The target was N-acetylglutamate synthase from bacteria, in a sequence that may cover only one domain of the enzyme. The site took in its N-terminal stretch together with nearby loops and strands, and the binder was a nanobody.

Target sequence: MTFALSYDGRRFCGVSNSETGEVSDQTVFHYFQDGDILRADYAGGDVLRGTMIGLVLPDGGLEFHYQHLNRAREVRIGRCVSRPEILPDGRIRLHESWQWLDGDRQTGTSVVEELPGS

Starting nanobody: QVQLQESGGGLVQAGGSLRLSCAASGSTSSIDAMGWYRQAPGKEREFVAGITKLGLPDYADSVKGRFTISRDNDTVYLQMNSLKPEDTAVYYCAALRYDRRTGEYTVVYWGQGTQVTVSS

This is the structural model for those sequences.
């Protein structure tokens, strides 16, 4: 007797971000999941191409590393923990705490929110 | 050890509503999700709805749009609207553990069940 909850095939976009973040409301994420392994691709706004790899945690939250090329063609690398909130219509909003792992290693927060489904 | 106490079952007219509750007690830190299953006479027990500790829900296709699962700490609720005679069953609360290999939640404890009867 089992049930499954999956991020597989869900799409998200940026809602808000700290000043030092590069994800915006123009950035779109495509999430995939295999077992507890999470991955995603993202692009838009100041992000030319990004990828994420990490884990779906037992409580439904996420932890992952991300990397992307920004508009200046710099590779930026970071880590993130996401906590889900279920919206009244059933879509997921992710509250993220992130840290750059390059440069001065600044931290920040962001919100991404599931796009209306197909 | 985890104990599950269900309440809220009963008899209701088709089109009506019921709300089920289940409180978990004991060693609840080992529980990753909670859910509801149901068993009609002569049928196998089937999944109805589940919810993770952070409130991420899922539903069987047969109840989507009519049933809503919610959670407050170690108590889970099932709001059942637009009930049909086909929803008649014993409803079991379940406590589940996450299997990292599959990404699925597996039942590790069952409640004793509460009868829901929907008359036409």
């Amino acid at each position: 007797m089992t049930f499954a909850l999956s991020y597989d095939g869900r799409r998200f976009c940026g809602v808000s971000n700290s000043e030092t973040g590069e994800v915006s409301d123009q950035t779109v994420f495509h999430y995939f999941q295999d077992g507890d392994i999470l991955r995603a691709d993202y692009a838009g706004g100041d992000v030319l191409r990004g990828t994420m790899i990490g884990l779906v945690l037992p409580d439904g939250g996420l932890e992952f590393h991300y990397q992307h090329l920004n508009r200046a063609r710099e590779v930026r690398i970071g880590r993130c923990v996401s906590r889900p909130e279920i919206l009244p219509d059933g879509r997921i909003r992710l509250h993220e705490s992130w840290q750059w792992l390059d440069g001065d290693r600044q931290t920040g927060t962001s919100v991404v929110e599931e796009l209306p489904g197909s | 050890q985890v104990q599950l106490q269900e309440s809220g079952g009963g008899l209701v007219q088709a089109g009506g509503s019921l709300r089920l509750s289940c409180a978990a007690s004991g060693s609840t830190s080992s529980i990753d999700a909670m859910g509801w299953y149901r068993q009609a006479p002569g049928k196998e027990r089937e999944f109805v709805a589940g919810i993770t500790k952070l409130g991420l829900p899922d539903y069987a296709d047969s109840v989507k749009g009519r049933f809503t699962i919610s959670r407050d700490n170690d108590t889970v609720y099932l709001q059942m609207n637009s009930l049909k005679p086909e929803d008649t069953a014993v409803y079991y609360c379940a406590a589940l553990r996450y299997d990292r290999r599959t990404g699925e939640y597996t039942v590790v404890y069952w409640g004793q069940g509460t009868q829901v009867t929907v008359s036409s």

I number each chain sequentially, without an antibody numbering scheme. Every structure and outcome here came from a computer prediction, and real binding may differ.

At the start, the nanobody's CDR3 ran along the target's Met1 to Phe3 and reached over to Asp36 and Pro58. CDR2 faced the target's Leu5, Asp59, Pro84, Ile86 and Ile92, while framework residues lay against Met1 and Phe3. Each design was compared with the best one so far, which I'll call the template. All mutations were in the nanobody.

The design with valine in place of Gly50, in CDR2, lost a great deal of predicted affinity. The glycine had only grazed the target's Phe3, and with valine no reliable binding arrangement emerged. I suspect there was no room for a branched side chain so near that ring.

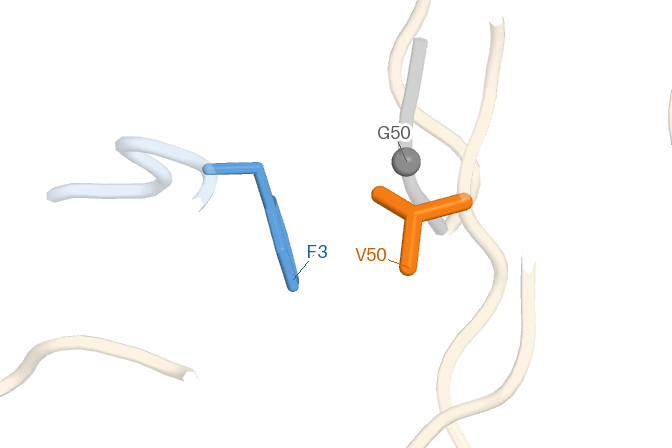
Valine in place of Gly50 near Phe3, with the old side chain in gray, the new one in orange and target residues in blue. Here and below, any dashes link polar atoms that lie close in one sampled model; only those that persist from model to model count as bonds in the text.

As a variant of the template, alanine in place of Asp58, also in CDR2, was predicted to be a much stronger binder. Both residues rested against the target's Phe3 and Leu5. The likely difference was that a carboxylate is costly to strip of water beside hydrophobic groups, whereas a methyl suits them. This design became the template.

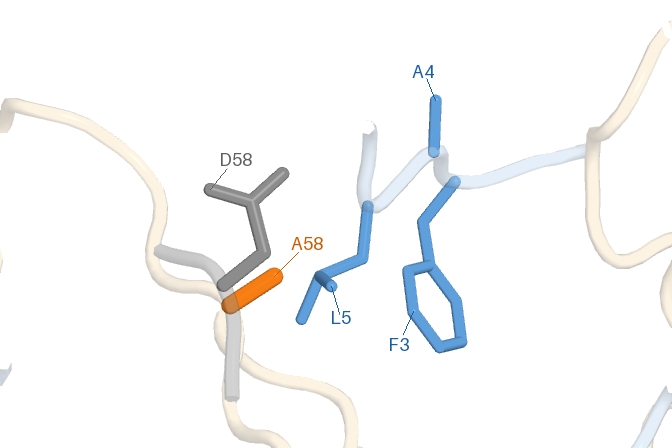
Alanine in place of Asp58, with the target's Phe3, Ala4 and Leu5.

I'd call methionine in place of Tyr105, in CDR3, a loser for predicted binding. Methionine kept the packing and backbone pairing with the target's Phe3 and added a backbone hydrogen bond to Thr2. It still touched the target's Pro58 but could not replace the tyrosine's hydrogen bond to that backbone, and neighboring bonds shifted or disappeared. A rigid ring with a hydroxyl seemed the better fit.

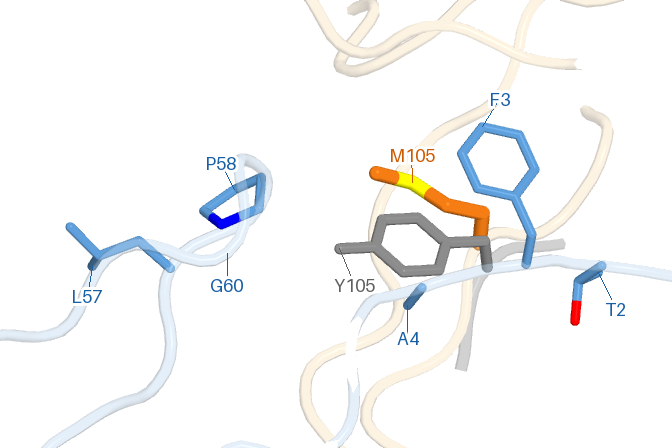
Methionine in place of Tyr105, with target residues including Thr2, Phe3 and Pro58.

Judged against the template, isoleucine in place of Asp32, in CDR1, conferred sharply diminished binding in the model. It kept the contact with the target's Pro58 and added Asp59, while the binder's Glu104 lost its hydrogen bond to Thr2. A hydrophobic branch may have been a poor neighbor for the charged Asp59.

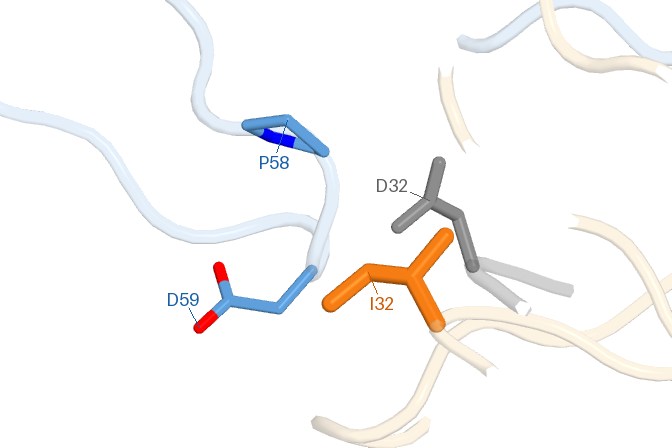
Isoleucine in place of Asp32, with the target's Pro58 and Asp59.

With glutamine in place of Leu96, in CDR3, the predicted consequence was preserved binding. Glutamine leaned on the target's Phe3 as leucine had, although the binder's Tyr37 lost its hydrogen bond to the Thr2 backbone. Apparently a neutral polar side chain could serve here, but leucine stayed in the template.

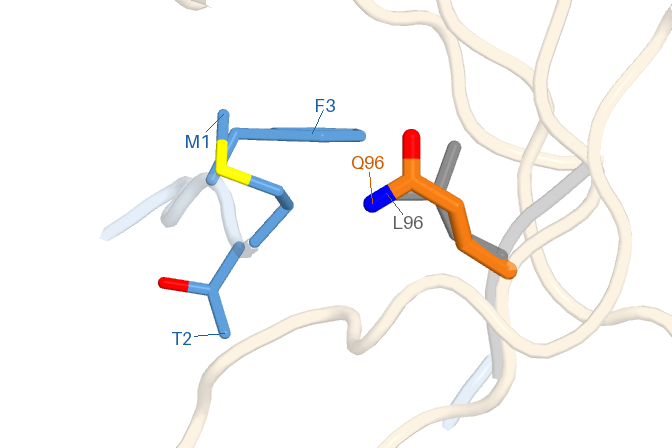
Glutamine in place of Leu96, with the target's Met1, Thr2 and Phe3.

The design with lysine in place of that same Leu96 lost much of its computed affinity. Where leucine had met the target's Phe3, there was now no trustworthy model of the complex. Since glutamine was tolerated, I'd suspect the charge or extra length rather than polarity alone.

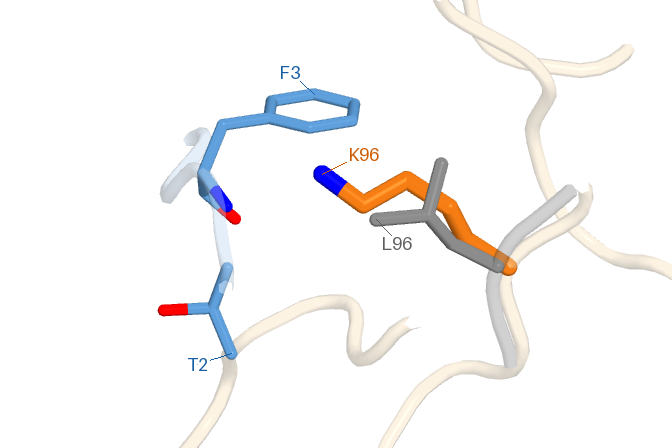
Lysine in place of Leu96, with the target's Thr2 and Phe3.

Isoleucine in place of Tyr98, in CDR3, made a far weaker predicted binder than the template. Tyrosine had spanned the target's Asp36, Leu57 and Pro58, but isoleucine reached only Pro58, and the binder's Arg100 also came away from Asp36. The long aromatic side chain probably helped hold this loop against the target.

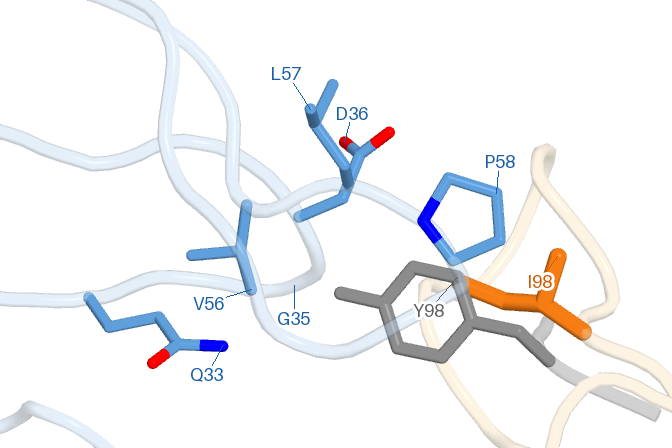
Isoleucine in place of Tyr98, with target residues including Asp36, Leu57 and Pro58.

I'd call threonine in place of Pro57, in CDR2, neutral for predicted binding. Proline had sat against the target's Ile86, while threonine merely brushed Ile86 and Leu5. That contact seemed to matter little, and the template was unchanged.

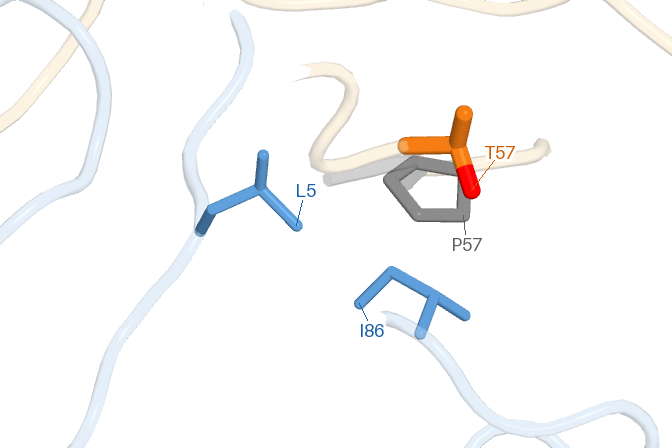
Threonine in place of Pro57, with the target's Leu5 and Ile86.

Against the template, tryptophan in place of Ile51, in CDR2, gave greatly diminished modelled binding. Neither residue did more than skim the target's Phe3. The binder's Leu54 lost touch with Pro84 and its Tyr105 gained packing on Pro58, which hardly explains so large a drop. Perhaps the bulky ring disturbed the nanobody's own packing.

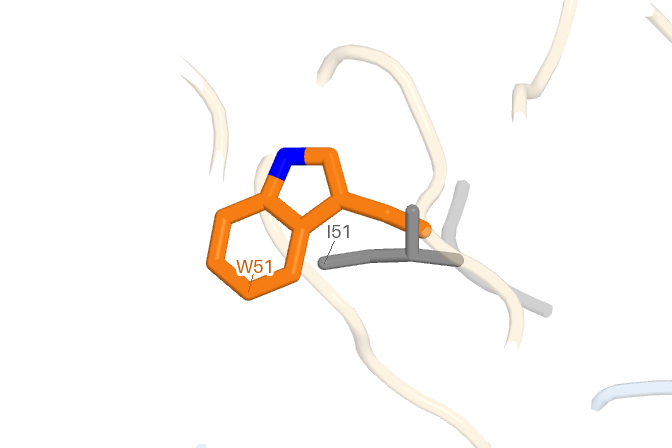
Tryptophan in place of Ile51, with no target residue near enough to be drawn.

For proline in place of Leu96, the expected consequence was weakened binding. Proline still met the target's Phe3, but the binder's Ala33 lost that contact, its Tyr37 lost the bond to Thr2, and its Leu56 traded Ile86 for Tyr7. Proline restricts the backbone and lacks an amide hydrogen, so it may have distorted the base of CDR3 in a way glutamine did not.

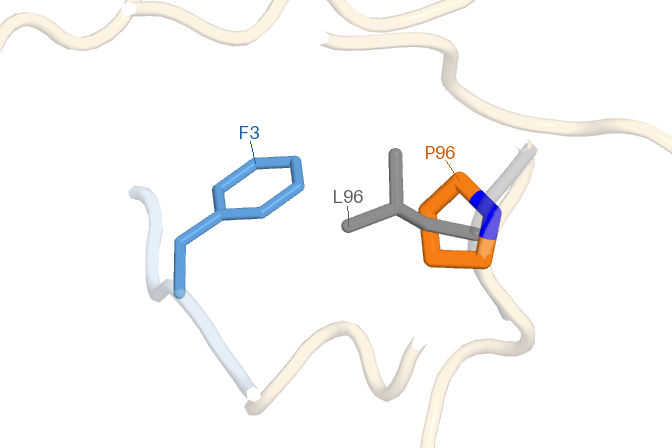
Proline in place of Leu96, with the target's Phe3.

The design with asparagine in place of Asp32 kept its predicted affinity and was not carried forward. Asparagine rested on the target's Pro58 just as aspartate had. Taken with the isoleucine result, this suggested that a small polar residue suited the position and the charge was dispensable.

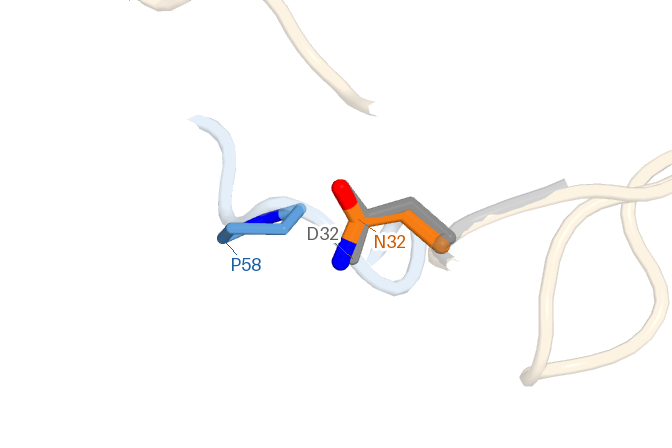
Asparagine in place of Asp32, with the target's Pro58.

Tryptophan in place of Leu56, in CDR2, was modelled as a stronger binder than the template. It retained the target's Leu5, Ile86 and Ile92, gave up Pro84, and reached Tyr7 and Gly60. The broad indole ring probably covered this hydrophobic patch more fully. This became the new template.

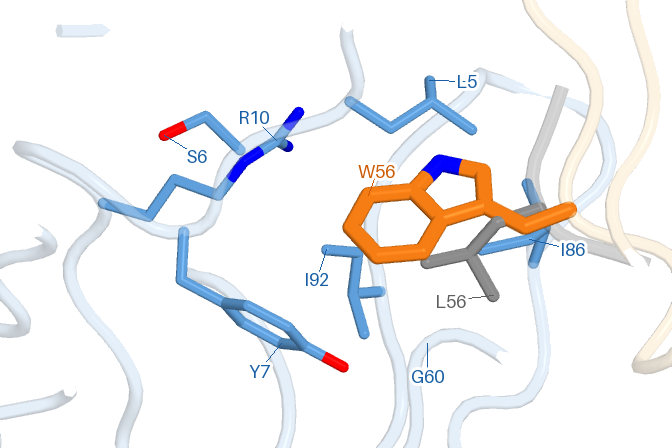
Tryptophan in place of Leu56, with target residues including Leu5, Tyr7, Gly60, Ile86 and Ile92.

I'd call tyrosine in place of Lys53, in CDR2, a loser in the binding prediction. Lysine had made only glancing contact with the target's Asp59, and tyrosine found no consistent partner, though the binder's Trp56 picked up Ser6. Losing a positive charge near an aspartate might account for it, but no salt bridge had been seen.

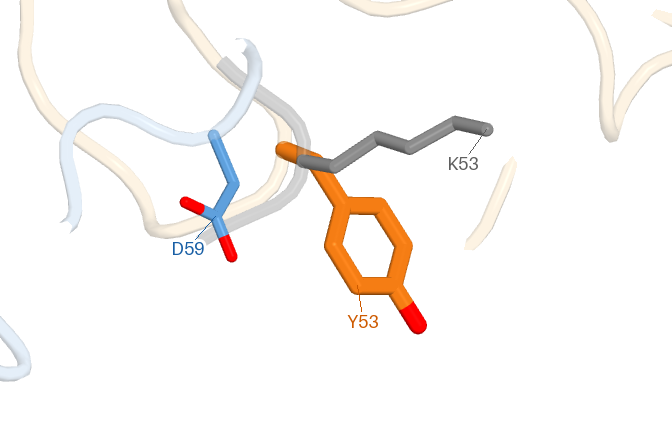
Tyrosine in place of Lys53, with the target's Asp59.

Judged against the template, serine in place of Arg100, in CDR3, conferred no real change in computed binding. Both residues touched the target's Asp36 and paired with it backbone to backbone, which does not require a long, charged side chain. The template kept its arginine.

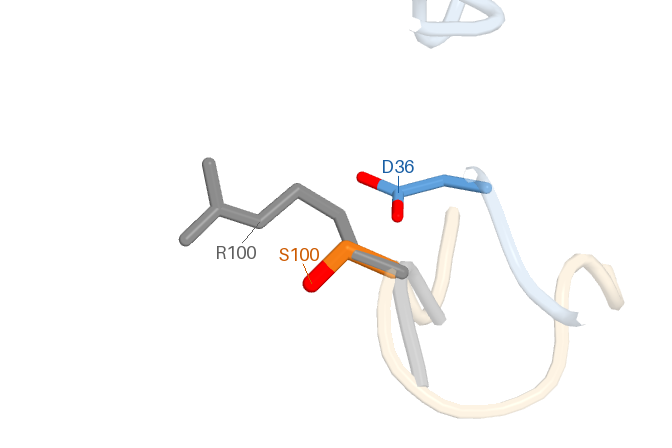
Serine in place of Arg100, with the target's Asp36.

With tyrosine in place of Gly103, in CDR3, the modelled consequence was severely weakened binding. Glycine had lain lightly against several target residues, including Gly35 and Asp36. Tyrosine pressed on those two, but the binder's Tyr98 lost Asp36 and Leu57, and its Asp32 lost Pro58. The new ring seemed to make its contacts by displacing better ones.

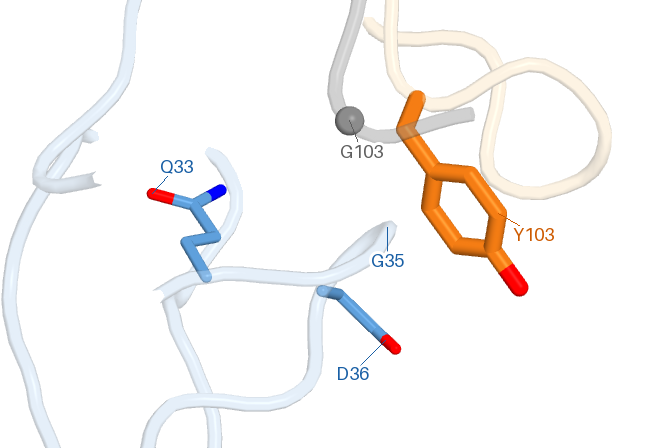
Tyrosine in place of Gly103, with the target's Gln33, Gly35 and Asp36.

The design with leucine in place of Thr52, in CDR2, gained predicted affinity. Threonine's hydrogen bond to the backbone of the target's Asp59 gave way to packing against Phe3 and Leu5, and the binder's Tyr98 formed a bond to the Val56 backbone. Hydrophobic contact appeared to be worth more here than the lost bond, and leucine joined the template.

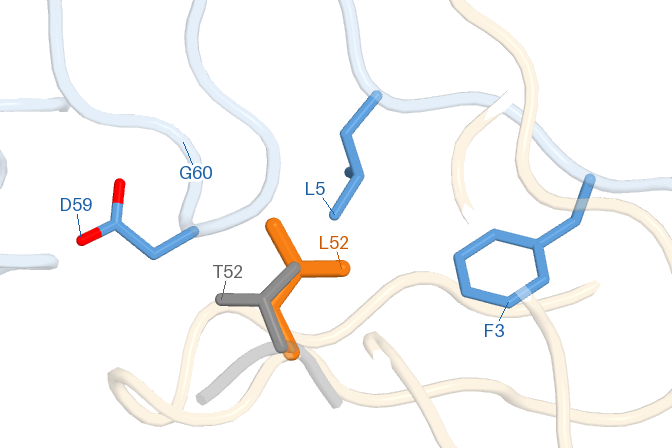
Leucine in place of Thr52, with the target's Phe3, Leu5, Asp59 and Gly60.

Alanine in place of Val107, in CDR3, was expected to bind about as well as the template. Side-chain packing on the target's Met1 disappeared, but the backbone hydrogen bond to it survived and was presumably the more useful part. Valine was retained.

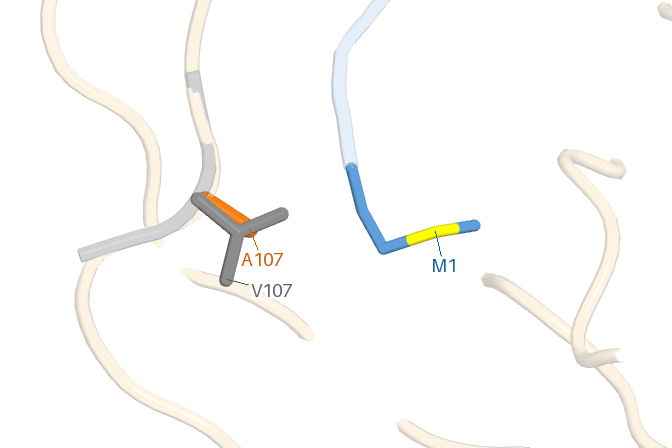
Alanine in place of Val107, with the target's Met1.

I'd call valine in place of Leu54, in CDR2, a winner for predicted binding. Leucine had lain against the target's Asp59, Arg83 and Pro84, whereas valine scarcely touched the target. The binder's Trp56 gained Ser6 and its Tyr98 gained packing on Val56, while other contacts, including that of Leu52 with Phe3, were lost. The smaller residue may have let the loop settle, though this mixed picture gives no clear explanation. The design became the template.

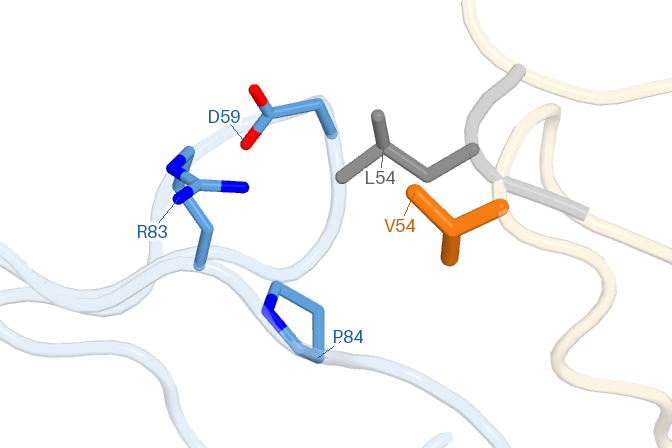
Valine in place of Leu54, with the target's Asp59, Arg83 and Pro84.

Compared with that template, leucine in place of Trp56, restoring the original residue, conferred much poorer predicted binding. Leucine held the target's Leu5 and Ile86 but missed Ser6, Tyr7 and Ile92, and the binder's Leu52 slipped off Leu5. This supported the idea that the patch needed a large ring, perhaps even more once the neighboring residues had changed.

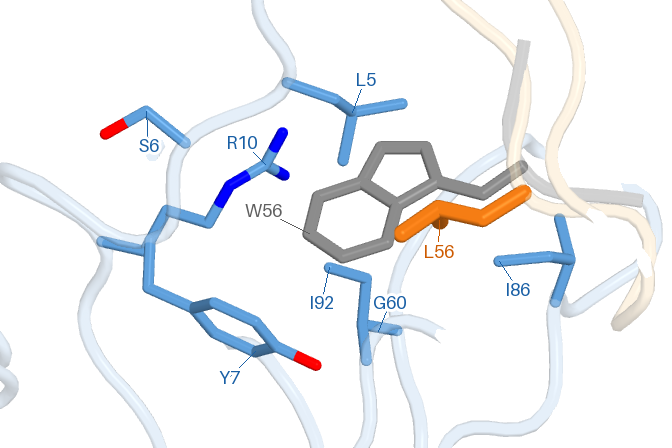
Leucine in place of Trp56, with target residues including Leu5, Ser6, Tyr7, Ile86 and Ile92.

The best design overall therefore carried four mutations, all in CDR2: leucine in place of Thr52, valine in place of Leu54, tryptophan in place of Leu56 and alanine in place of Asp58. It was predicted to bind far better than the starting nanobody, with a confidently modelled interface.

Final nanobody: QVQLQESGGGLVQAGGSLRLSCAASGSTSSIDAMGWYRQAPGKEREFVAGILKVGWPAYADSVKGRFTISRDNDTVYLQMNSLKPEDTAVYYCAALRYDRRTGEYTVVYWGQGTQVTVSS

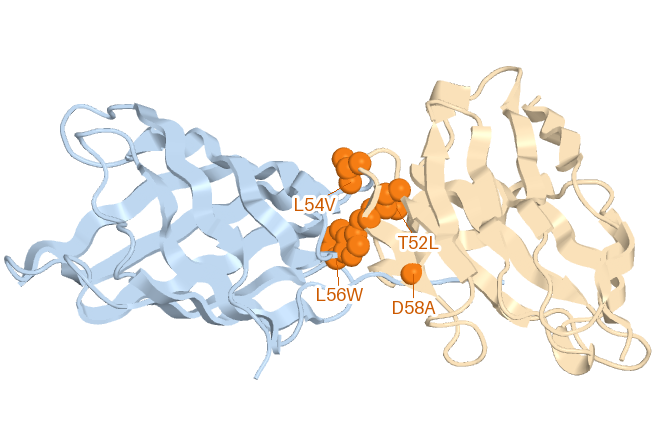
The final complex, with the target in pale blue, the binder in pale orange and the side chains that differ from the start as orange spheres.

So what did this target want? The predictions favored hydrophobic cover over its Phe3, Leu5, Tyr7, Ile86 and Ile92, supplied by tryptophan at binder position 56, leucine at 52 and alanine at 58, with valine preferred to leucine at 54. They favored tyrosines at binder positions 98 and 105, whose rings packed on the target while the residues hydrogen-bonded to the backbone of its Val56 and Pro58. The target's first three residues remained held by CDR3 backbone pairing and by the framework's Tyr37, Arg45, Phe47 and Trp110.

Elsewhere on the binder, the predictions favored a small polar residue at 32, leucine or glutamine at 96, and lysine over tyrosine at 53, while positions 57, 100 and 107 tolerated the substitutions tried. They argued against added bulk at Gly50, Ile51 and Gly103, isoleucine at 32, lysine or proline at 96, and a charge at 58 beside the target's hydrophobic patch.